The starting design was a 66-residue minibinder with three helices, set against a HEPN domain protein from the TACK group of archaea.

Target sequence: MMEVKALLKEASDLKTRGSYAESFAILRRVLQLSFKLILSRLGIDAPYDSTLSLYHLIPIGLRPPIGERELEDFESKYMLSLSSGPLDPRSLEAGFEIAERVIHWAESIIKNKMESLEPQGFGGL

Starting binder sequence: SLSPEELAEEIRRMIREILRAEYGGFPRFFDRLVSLLEEALRRAEEEGELEEYKRRIEKMGRENAA

Structure prediction before any mutation:
Amino acid sequence: MMEVKALLKEASDLKTRGSYAESFAILRRVLQLSFKLILSRLGIDAPYDSTLSLYHLIPIGLRPPIGERELEDFESKYMLSLSSGPLDPRSLEAGFEIAERVIHWAESIIKNKMESLEPQGFGGL
Amino acid sequence: SLSPEELAEEIRRMIREILRAEYGGFPRFFDRLVSLLEEALRRAEEEGELEEYKRRIEKMGRENAA
């Protein structure tokens, strides 16, 4: 989780400097790493970097407090930022809100699951 | 070199190839994303910026290849 929080700070610094597309790209890495970390704790090795693919691998009862449509909108804005020019500031702000929810969600699972995790015991979640 | 129309067609093929590798398992989202990128392609063609747009699509493809 320290690496993910450091990325969030880097994204915030980039936003302050007006580097919105780079800031958003860091936010996408925050989501990817958070999802991969949780999936790894569940014993799921995820070969994809797509936030959408990773989200769907998370068991439905454990998913972060973001909707699939909300995540699709995030992913499409990332792809457009790579191809089509400047990112709208409101889209960047929504990206930060999503990233913060995902970070808090991942922290909660790691703290609680590490203390109570049974080997191979996620079937009851 | 390629005409603007030929270059646009090449970029359209590149878009689909890149996106299919990652989003082929999500057909509704794949189609939506292709439509968004092809709209941006049309704007780039109208503004004479196809070579720059191609470079951005190539970069997008490299960043999505893990």

All structures and outcomes here were computed, and no affinity was measured by experiment.

The binder lay across a mostly helical face of the target. From helix 1, E22 formed a salt bridge with target R28, while Y23 hydrogen-bonded to target R28 and E75 and leaned on M79. The loop residue F26 rested against target L52, S53 and H56.

From helix 2, F29 sat among target L52, E72, E75 and S76, and R32 paired with target E72 and D73. Binder L33 and L36 covered target S76, M79 and L80. Helix 3 brought Y53, R56, M60 and N64 against target M79 and the following loop, at L82 and S83.

Each step edited the best design so far, called the reference, and was compared with it.

## Step 1: E22→Y

With E22→Y, predicted binding came out about equal to the reference. The glutamate had paired with target R28 and touched S50, but it also lay near the like-charged target E75. Tyrosine only grazed S50. Elsewhere, binder N64 gained a hydrogen bond to target R28, and binder R32 lost its salt bridge to target E72.

Removing the charge took away both an attraction and a repulsion, which may have roughly cancelled. The edit was not kept.

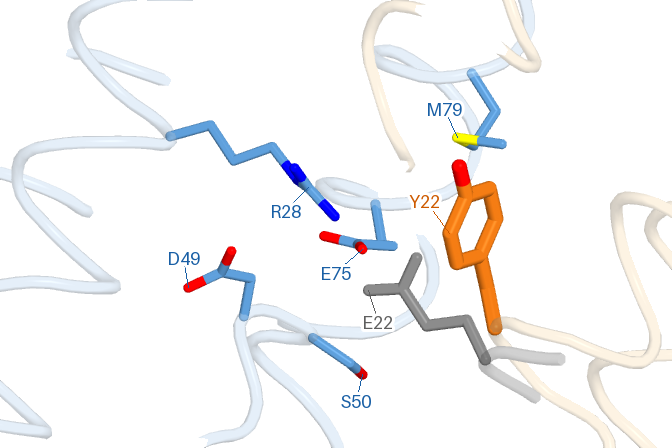
Binder E22→Y near target R28, S50 and E75, with the old side chain in gray, the new one in orange and target residues in blue. Dashes in these pictures mark polar contacts in a single prediction; the text goes by what most predictions agree on, which may be fewer bonds.

## Step 2: F29→W + Y53→M

The prediction for F29→W + Y53→M placed it far below the reference. F29 had occupied the space among target L52, E72, E75 and S76, and binder Y53 had touched target S83. The variant could not be placed reliably on the target, so it offered no new contacts to read. Tryptophan may have been too bulky for that space, but either edit could have been responsible. Both were dropped.

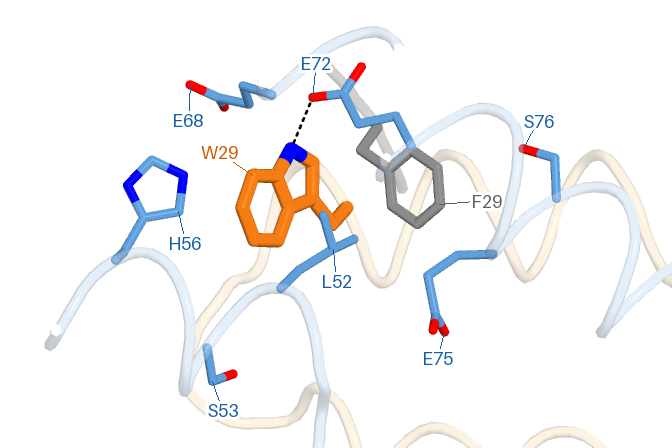
Binder F29→W with target L52, E72, E75 and S76.

## Step 3: N64→L

The sequence containing N64→L was predicted to bind more tightly. Both side chains, near the end of helix 3, lay against target M79. Leucine offers a hydrocarbon surface to methionine, whereas a polar amide is costly to shield from water, so the same contact probably became a better chemical match. Binder E22 also no longer sat close to target E75. This design became the reference.

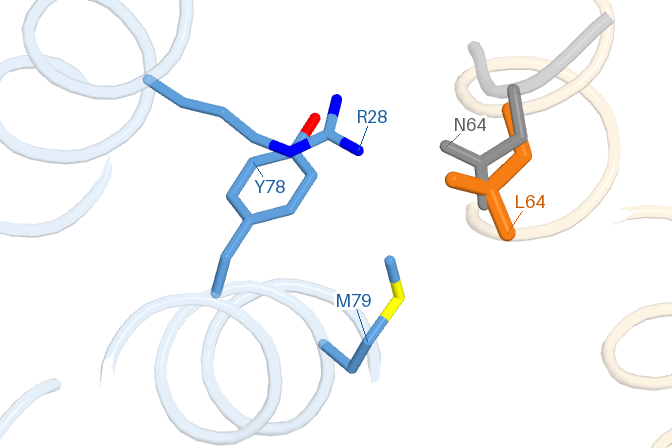
Binder N64→L with target R28, Y78 and M79.

## Step 4: R56→Y

In the model, R56→Y appeared to impair binding severely. The arginine on helix 3 had lain against target S83, and tyrosine reached both S83 and S84. Binder Y23 gained contact with target E75, while binder L36 came away from target L80.

A rigid ring beside this polar loop may have disturbed the neighbouring hydrophobic packing, although the contacts hardly account for so large a drop. R56 stayed.

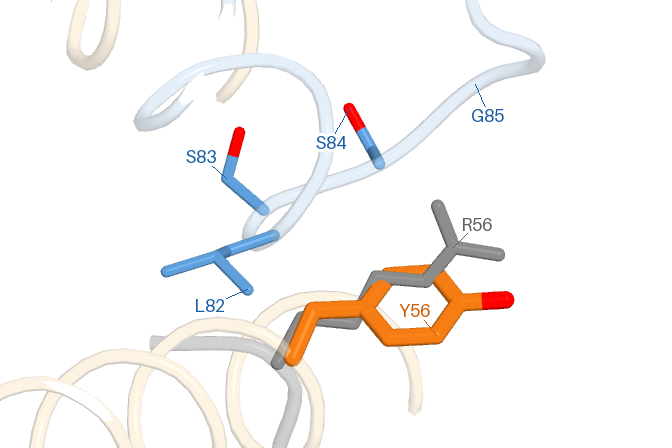
Binder R56→Y beside target L82, S83 and S84.

## Step 5: L36→R + R56→Q

With L36→R + R56→Q, computed binding came out weaker than for the reference. Arginine at 36 kept the leucine's contact with target L80 and added a hydrogen bond to target S76. Glutamine at 56 still touched target S83. Binder L37 and Y23 gained contact with target L80 and E75 respectively, but binder L33 left target S76, and binder E22 again approached target E75.

A charge beside a hydrophobic patch could have cost more than the hydrogen bond returned. Losing R56 could also have mattered, as in step 4. Neither edit was kept.

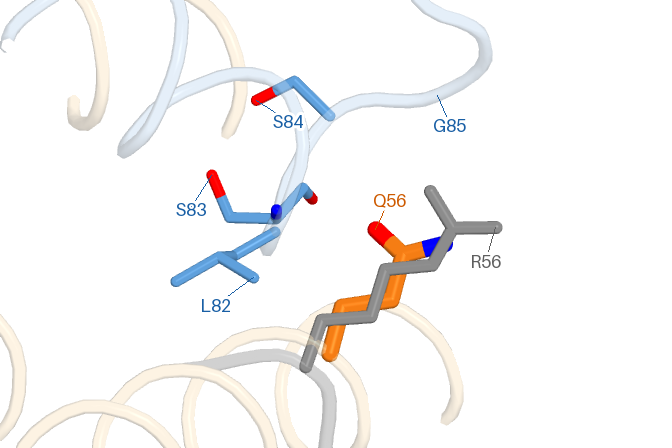
Binder R56→Q beside target L82, S83 and S84.

## Step 6: L33→Y

The calculation put L33→Y far below the reference. Leucine had fitted against target S76 and M79 in the middle of the interface, and with tyrosine no dependable bound arrangement emerged. The likely reading is that this position lacked room for a long, flat ring and its hydroxyl. L33 was retained.

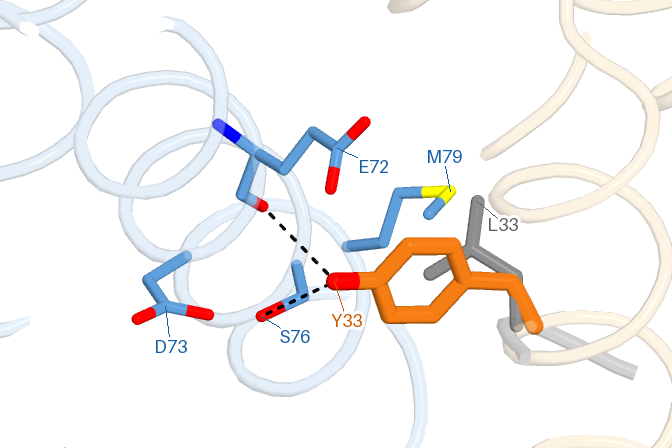
Binder L33→Y with target E72, D73, S76 and M79.

## Step 7: L37→F

The sequence containing L37→F was expected to bind more tightly. One turn further along helix 2, the leucine had only brushed target L80 and S83. Phenylalanine settled against target M79 and L80. Binder Y23 also gained contact with target E75, while binder E22 and E63 drew away from target S50 and L82 respectively.

The contrast with step 6 is useful: here the original side chain fell short of the target, so a larger hydrophobic group probably filled a gap. F37 joined L64 in the reference.

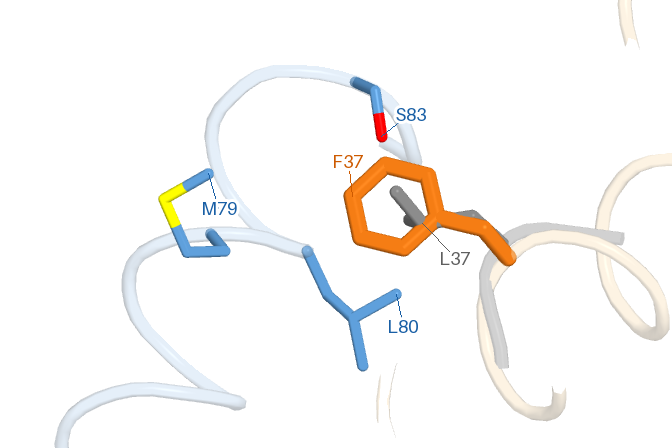
Binder L37→F with target M79, L80 and S83.

## Step 8: A40→E + E63→V

A40→E + E63→V appeared to improve modelled binding. Alanine on helix 2 had scarcely reached target S84, whereas glutamate hydrogen-bonded to both S83 and S84. On helix 3, valine made firm contact with target L82, which the glutamate had merely skimmed. Binder R56 also gained a hydrogen bond to the backbone of target S83.

Each edit made chemical sense, with a carboxylate facing serines and a hydrocarbon facing leucine, but their shares of the gain could not be separated. Both were carried forward.

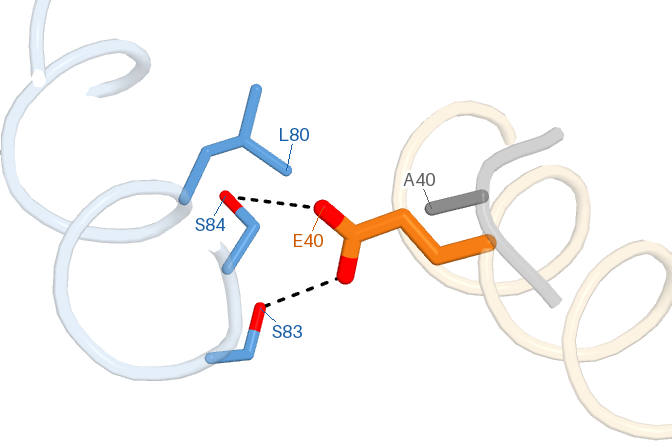
Binder A40→E with target L80, S83 and S84.

## Step 9: F26→S + I57→T

With F26→S + I57→T, predicted binding came out much weaker than for the reference. F26 had covered target L52, S53 and H56, while I57 on helix 3 had only a glancing contact with target S83. Neither replacement held a lasting contact. Binder L33 also lost target M79, and binder E40 lost its hydrogen bond to target S83.

Removing the ring was the visible loss, but a more polar residue at 57 might also have loosened the binder's own helical packing. Both edits were discarded.

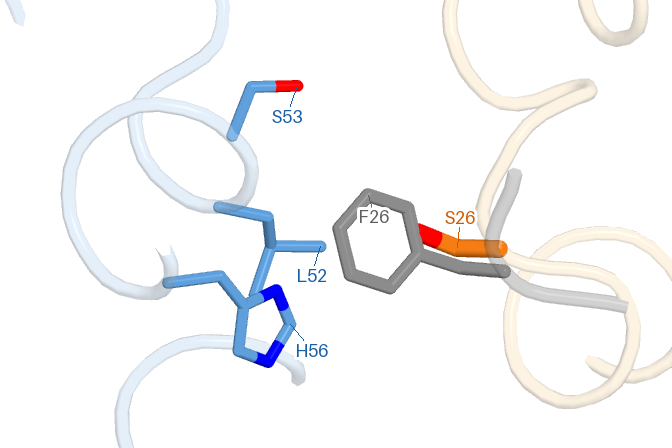
Binder F26→S with target L52, S53 and H56.

## Step 10: Y23→N

The prediction placed Y23→N below the reference. Tyrosine had done two jobs, lying against target E75 and M79 while hydrogen-bonding to E75. Asparagine only brushed target L52 and M79. It can form hydrogen bonds too, but it seemed too short to make this one and had no ring to supply the packing. Y23 stayed.

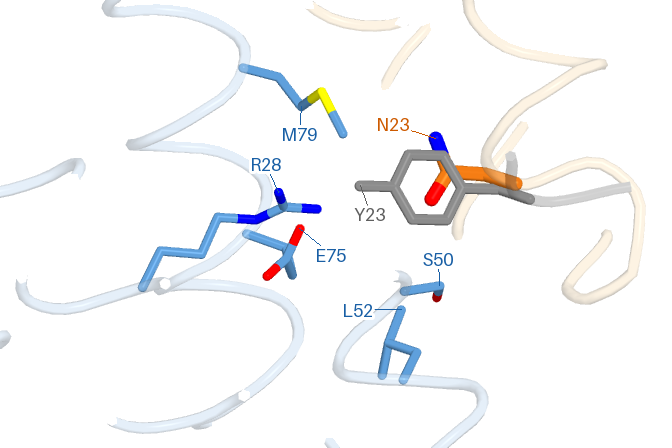
Binder Y23→N with target R28, L52, E75 and M79.

## Step 11: F26→H

The sequence containing F26→H was predicted to bind with about the same tightness. Histidine preserved the contacts with target L52 and H56 and turned the contact with target S53 into a hydrogen bond. A flat ring seemed to be what this partly polar patch needed, with the new bond perhaps offsetting the smaller hydrophobic surface. The reference kept F26.

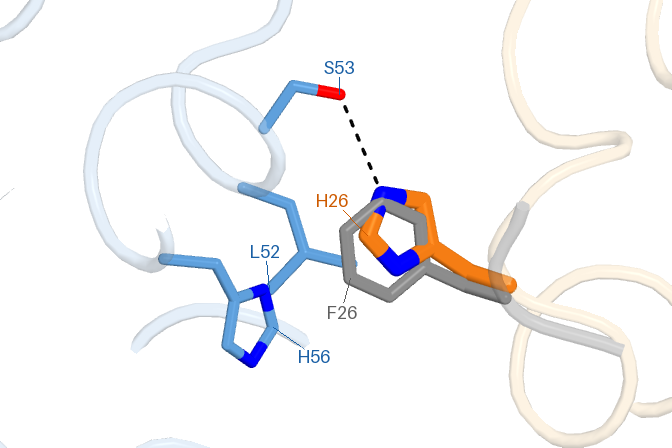
Binder F26→H with target L52, S53 and H56.

## Step 12: F29→S + M60→Y

F29→S + M60→Y appeared to impair predicted binding greatly. The model found no convincing placement for the variant. Serine would have left the space beside target L52 and E75 largely empty, and tyrosine might have crowded target L82, where binder M60 had rested. The pair did not distinguish these possibilities, and neither edit was kept.

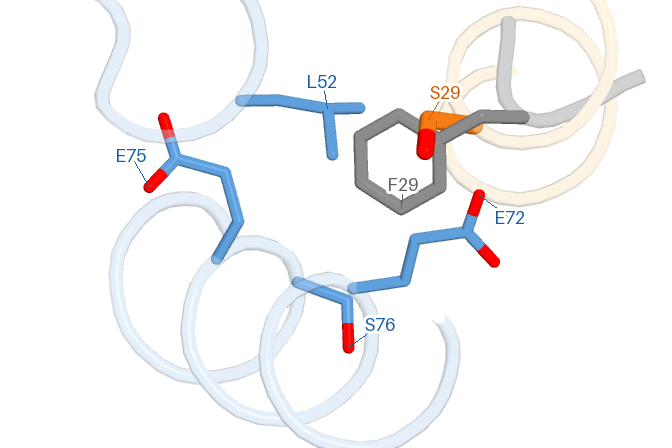
Binder F29→S, laid onto the earlier design's pose, with target L52, E72, E75 and S76.

## Step 13: F29→R

With F29→R, computed binding came out far weaker than for the reference. Again the binder had no reliable position on the target, and this time a lone edit at 29 was enough.

Arginine might look attractive beside target E72 and E75. However, glutamates also have hydrocarbon stems, and together with target L52 these probably formed a seat for the phenyl ring that a flexible, charged side chain could not fill. F29 remained.

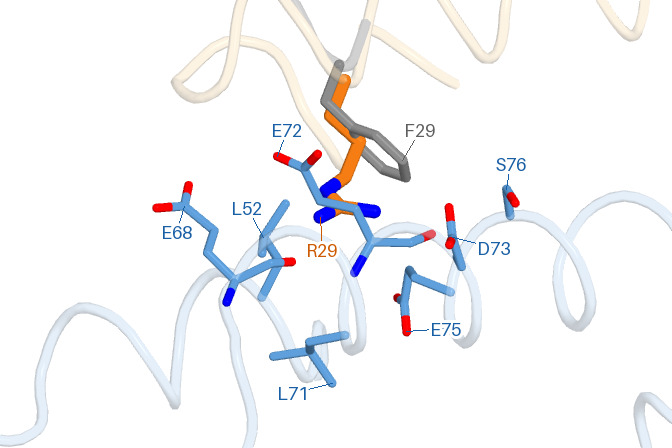
Binder F29→R, laid onto the earlier design's pose, with target L52, E72, E75 and S76.

## Step 14: M60→K

The calculation put M60→K above the reference. Lysine kept the methionine's contact with target L82 and added hydrogen bonds to the backbone of target M79, L80 and L82. Carbonyl oxygens at the end of a helix lack their usual partners, so lysine's amino group plausibly capped them while its stem lay on the leucine.

Binder R32 and K59 gained contact with target R69 and S83 respectively. The hydrogen bonds from binder E40 and R56 to the target's serines disappeared, a cost the cap apparently outweighed. K60 entered the reference.

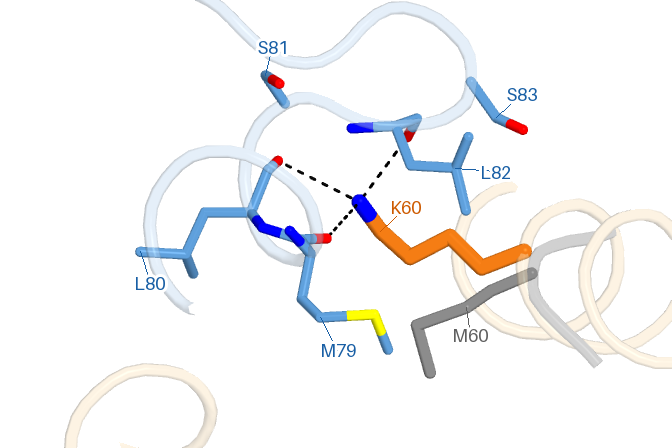
Binder M60→K with target M79, L80, S81, L82 and S83.

## Step 15: F29→E + K60→H

The sequence containing F29→E + K60→H was expected to bind far more loosely. No trustworthy complex was obtained. Glutamate would have brought a negative charge beside target E72 and E75, and histidine lacks the reach and dependable charge with which lysine had met the target backbone. Either could have hurt, although the result agreed with every earlier replacement of F29. Both edits were dropped.

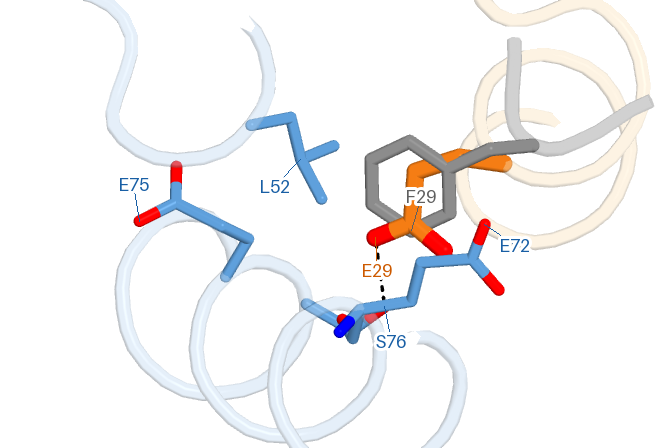
Binder F29→E with target L52, E72, E75 and S76.

## Step 16: F37→N

In the model, F37→N appeared to impair binding sharply. Asparagine gave up the ring's hold on target M79 and L80 and only grazed S83. Further away, binder E22 lost its salt bridge to target R28, and binder Y23 and R32 left target L52 and R69 respectively.

The hydrogen bonds from binder E40 and R56 to the target's serines returned, but evidently did not compensate. Together with step 7, this suggested that position 37 needed hydrophobic bulk. F37 stayed.

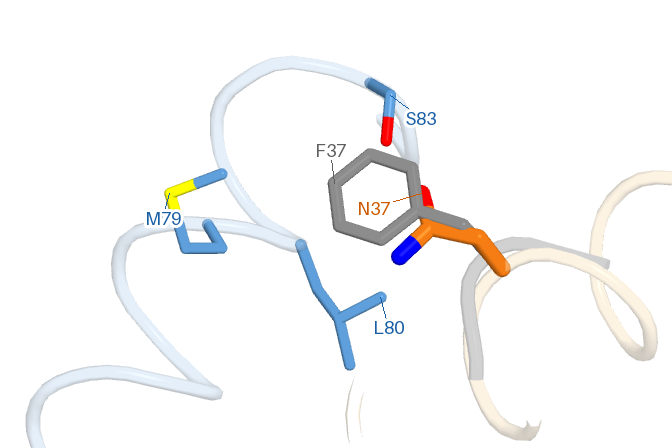
Binder F37→N with target M79, L80 and S83.

## Step 17: F26→S

With F26→S alone, predicted binding came out weaker than for the reference. Serine barely reached target L52 and H56, and binder Y23 and R32 again lost target L52 and R69. Since histidine had been tolerated, the loss of the ring was the probable cause.

The drop was smaller than in step 9, hinting that I57→T had contributed there, though the reference had changed in between. F26 was retained.

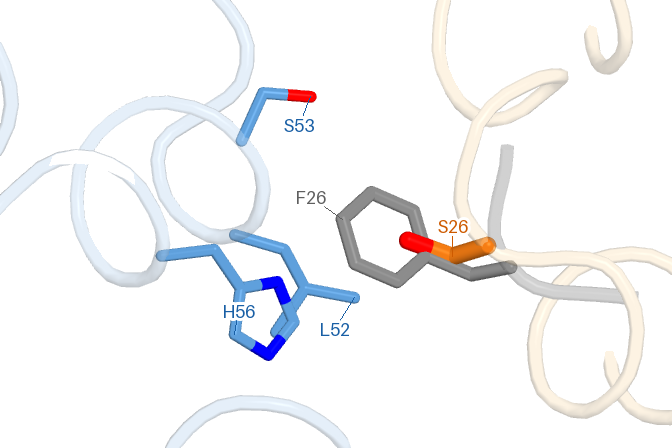
Binder F26→S beside target L52, S53 and H56.

## Step 18: I18→N

The prediction placed I18→N far below the reference. Isoleucine on helix 1 had made only faint contact with target M79, and asparagine made no persistent contact. Binder R32 lost target R69 and its salt bridge to E72, and binder K59 left target S83. Binder E40 regained its hydrogen bonds to target S83 and S84, and binder K60 touched S83.

The lost contact at 18 seemed too slight to explain the drop. I18 may instead have supported the binder's core, holding other side chains in position. The edit was not kept.

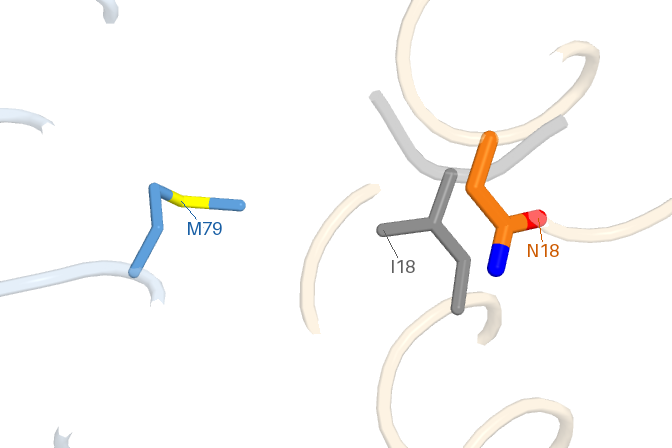
Binder I18→N near target M79.

## The resulting design and its target

The best design was the reference from step 14, carrying L37→F + A40→E + M60→K + E63→V + N64→L. It was predicted to bind far more strongly than the starting design, with a confidently modelled interface.

Final binder sequence: SLSPEELAEEIRRMIREILRAEYGGFPRFFDRLVSLFEEELRRAEEEGELEEYKRRIEKKGRVLAA

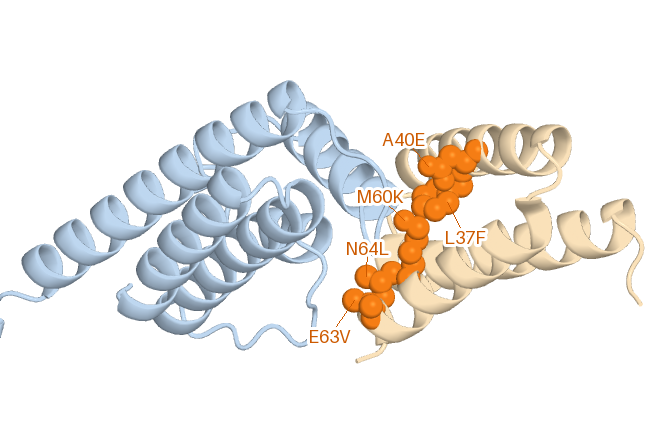
The whole final complex, with the target in pale blue, the binder in pale orange and side chains that differ from the start as orange spheres.

The predictions favored close hydrophobic cover of target M79, L80 and L82, supplied by binder L33, L36, F37, V63 and L64. They also favored phenylalanine at binder 29 between target L52, E72 and E75, tyrosine at 23 against target E75 and M79, and either phenylalanine or histidine at 26 over target L52 and H56.

Among polar contacts, the clearest predicted gain came from lysine at binder 60, reaching the backbone at the end of the target helix. Binder R32 kept its salt bridges to target E72 and D73 but was never edited. The salt bridge from binder E22 looked dispensable, and hydrogen bonds to target S83 and S84 did not track the outcome.

The predictions argued against tyrosine at binder 33 or 56, against replacing F29, and against small polar residues at 23, 26 or 37. They also favored leaving I18 in place, although it hardly touched the target.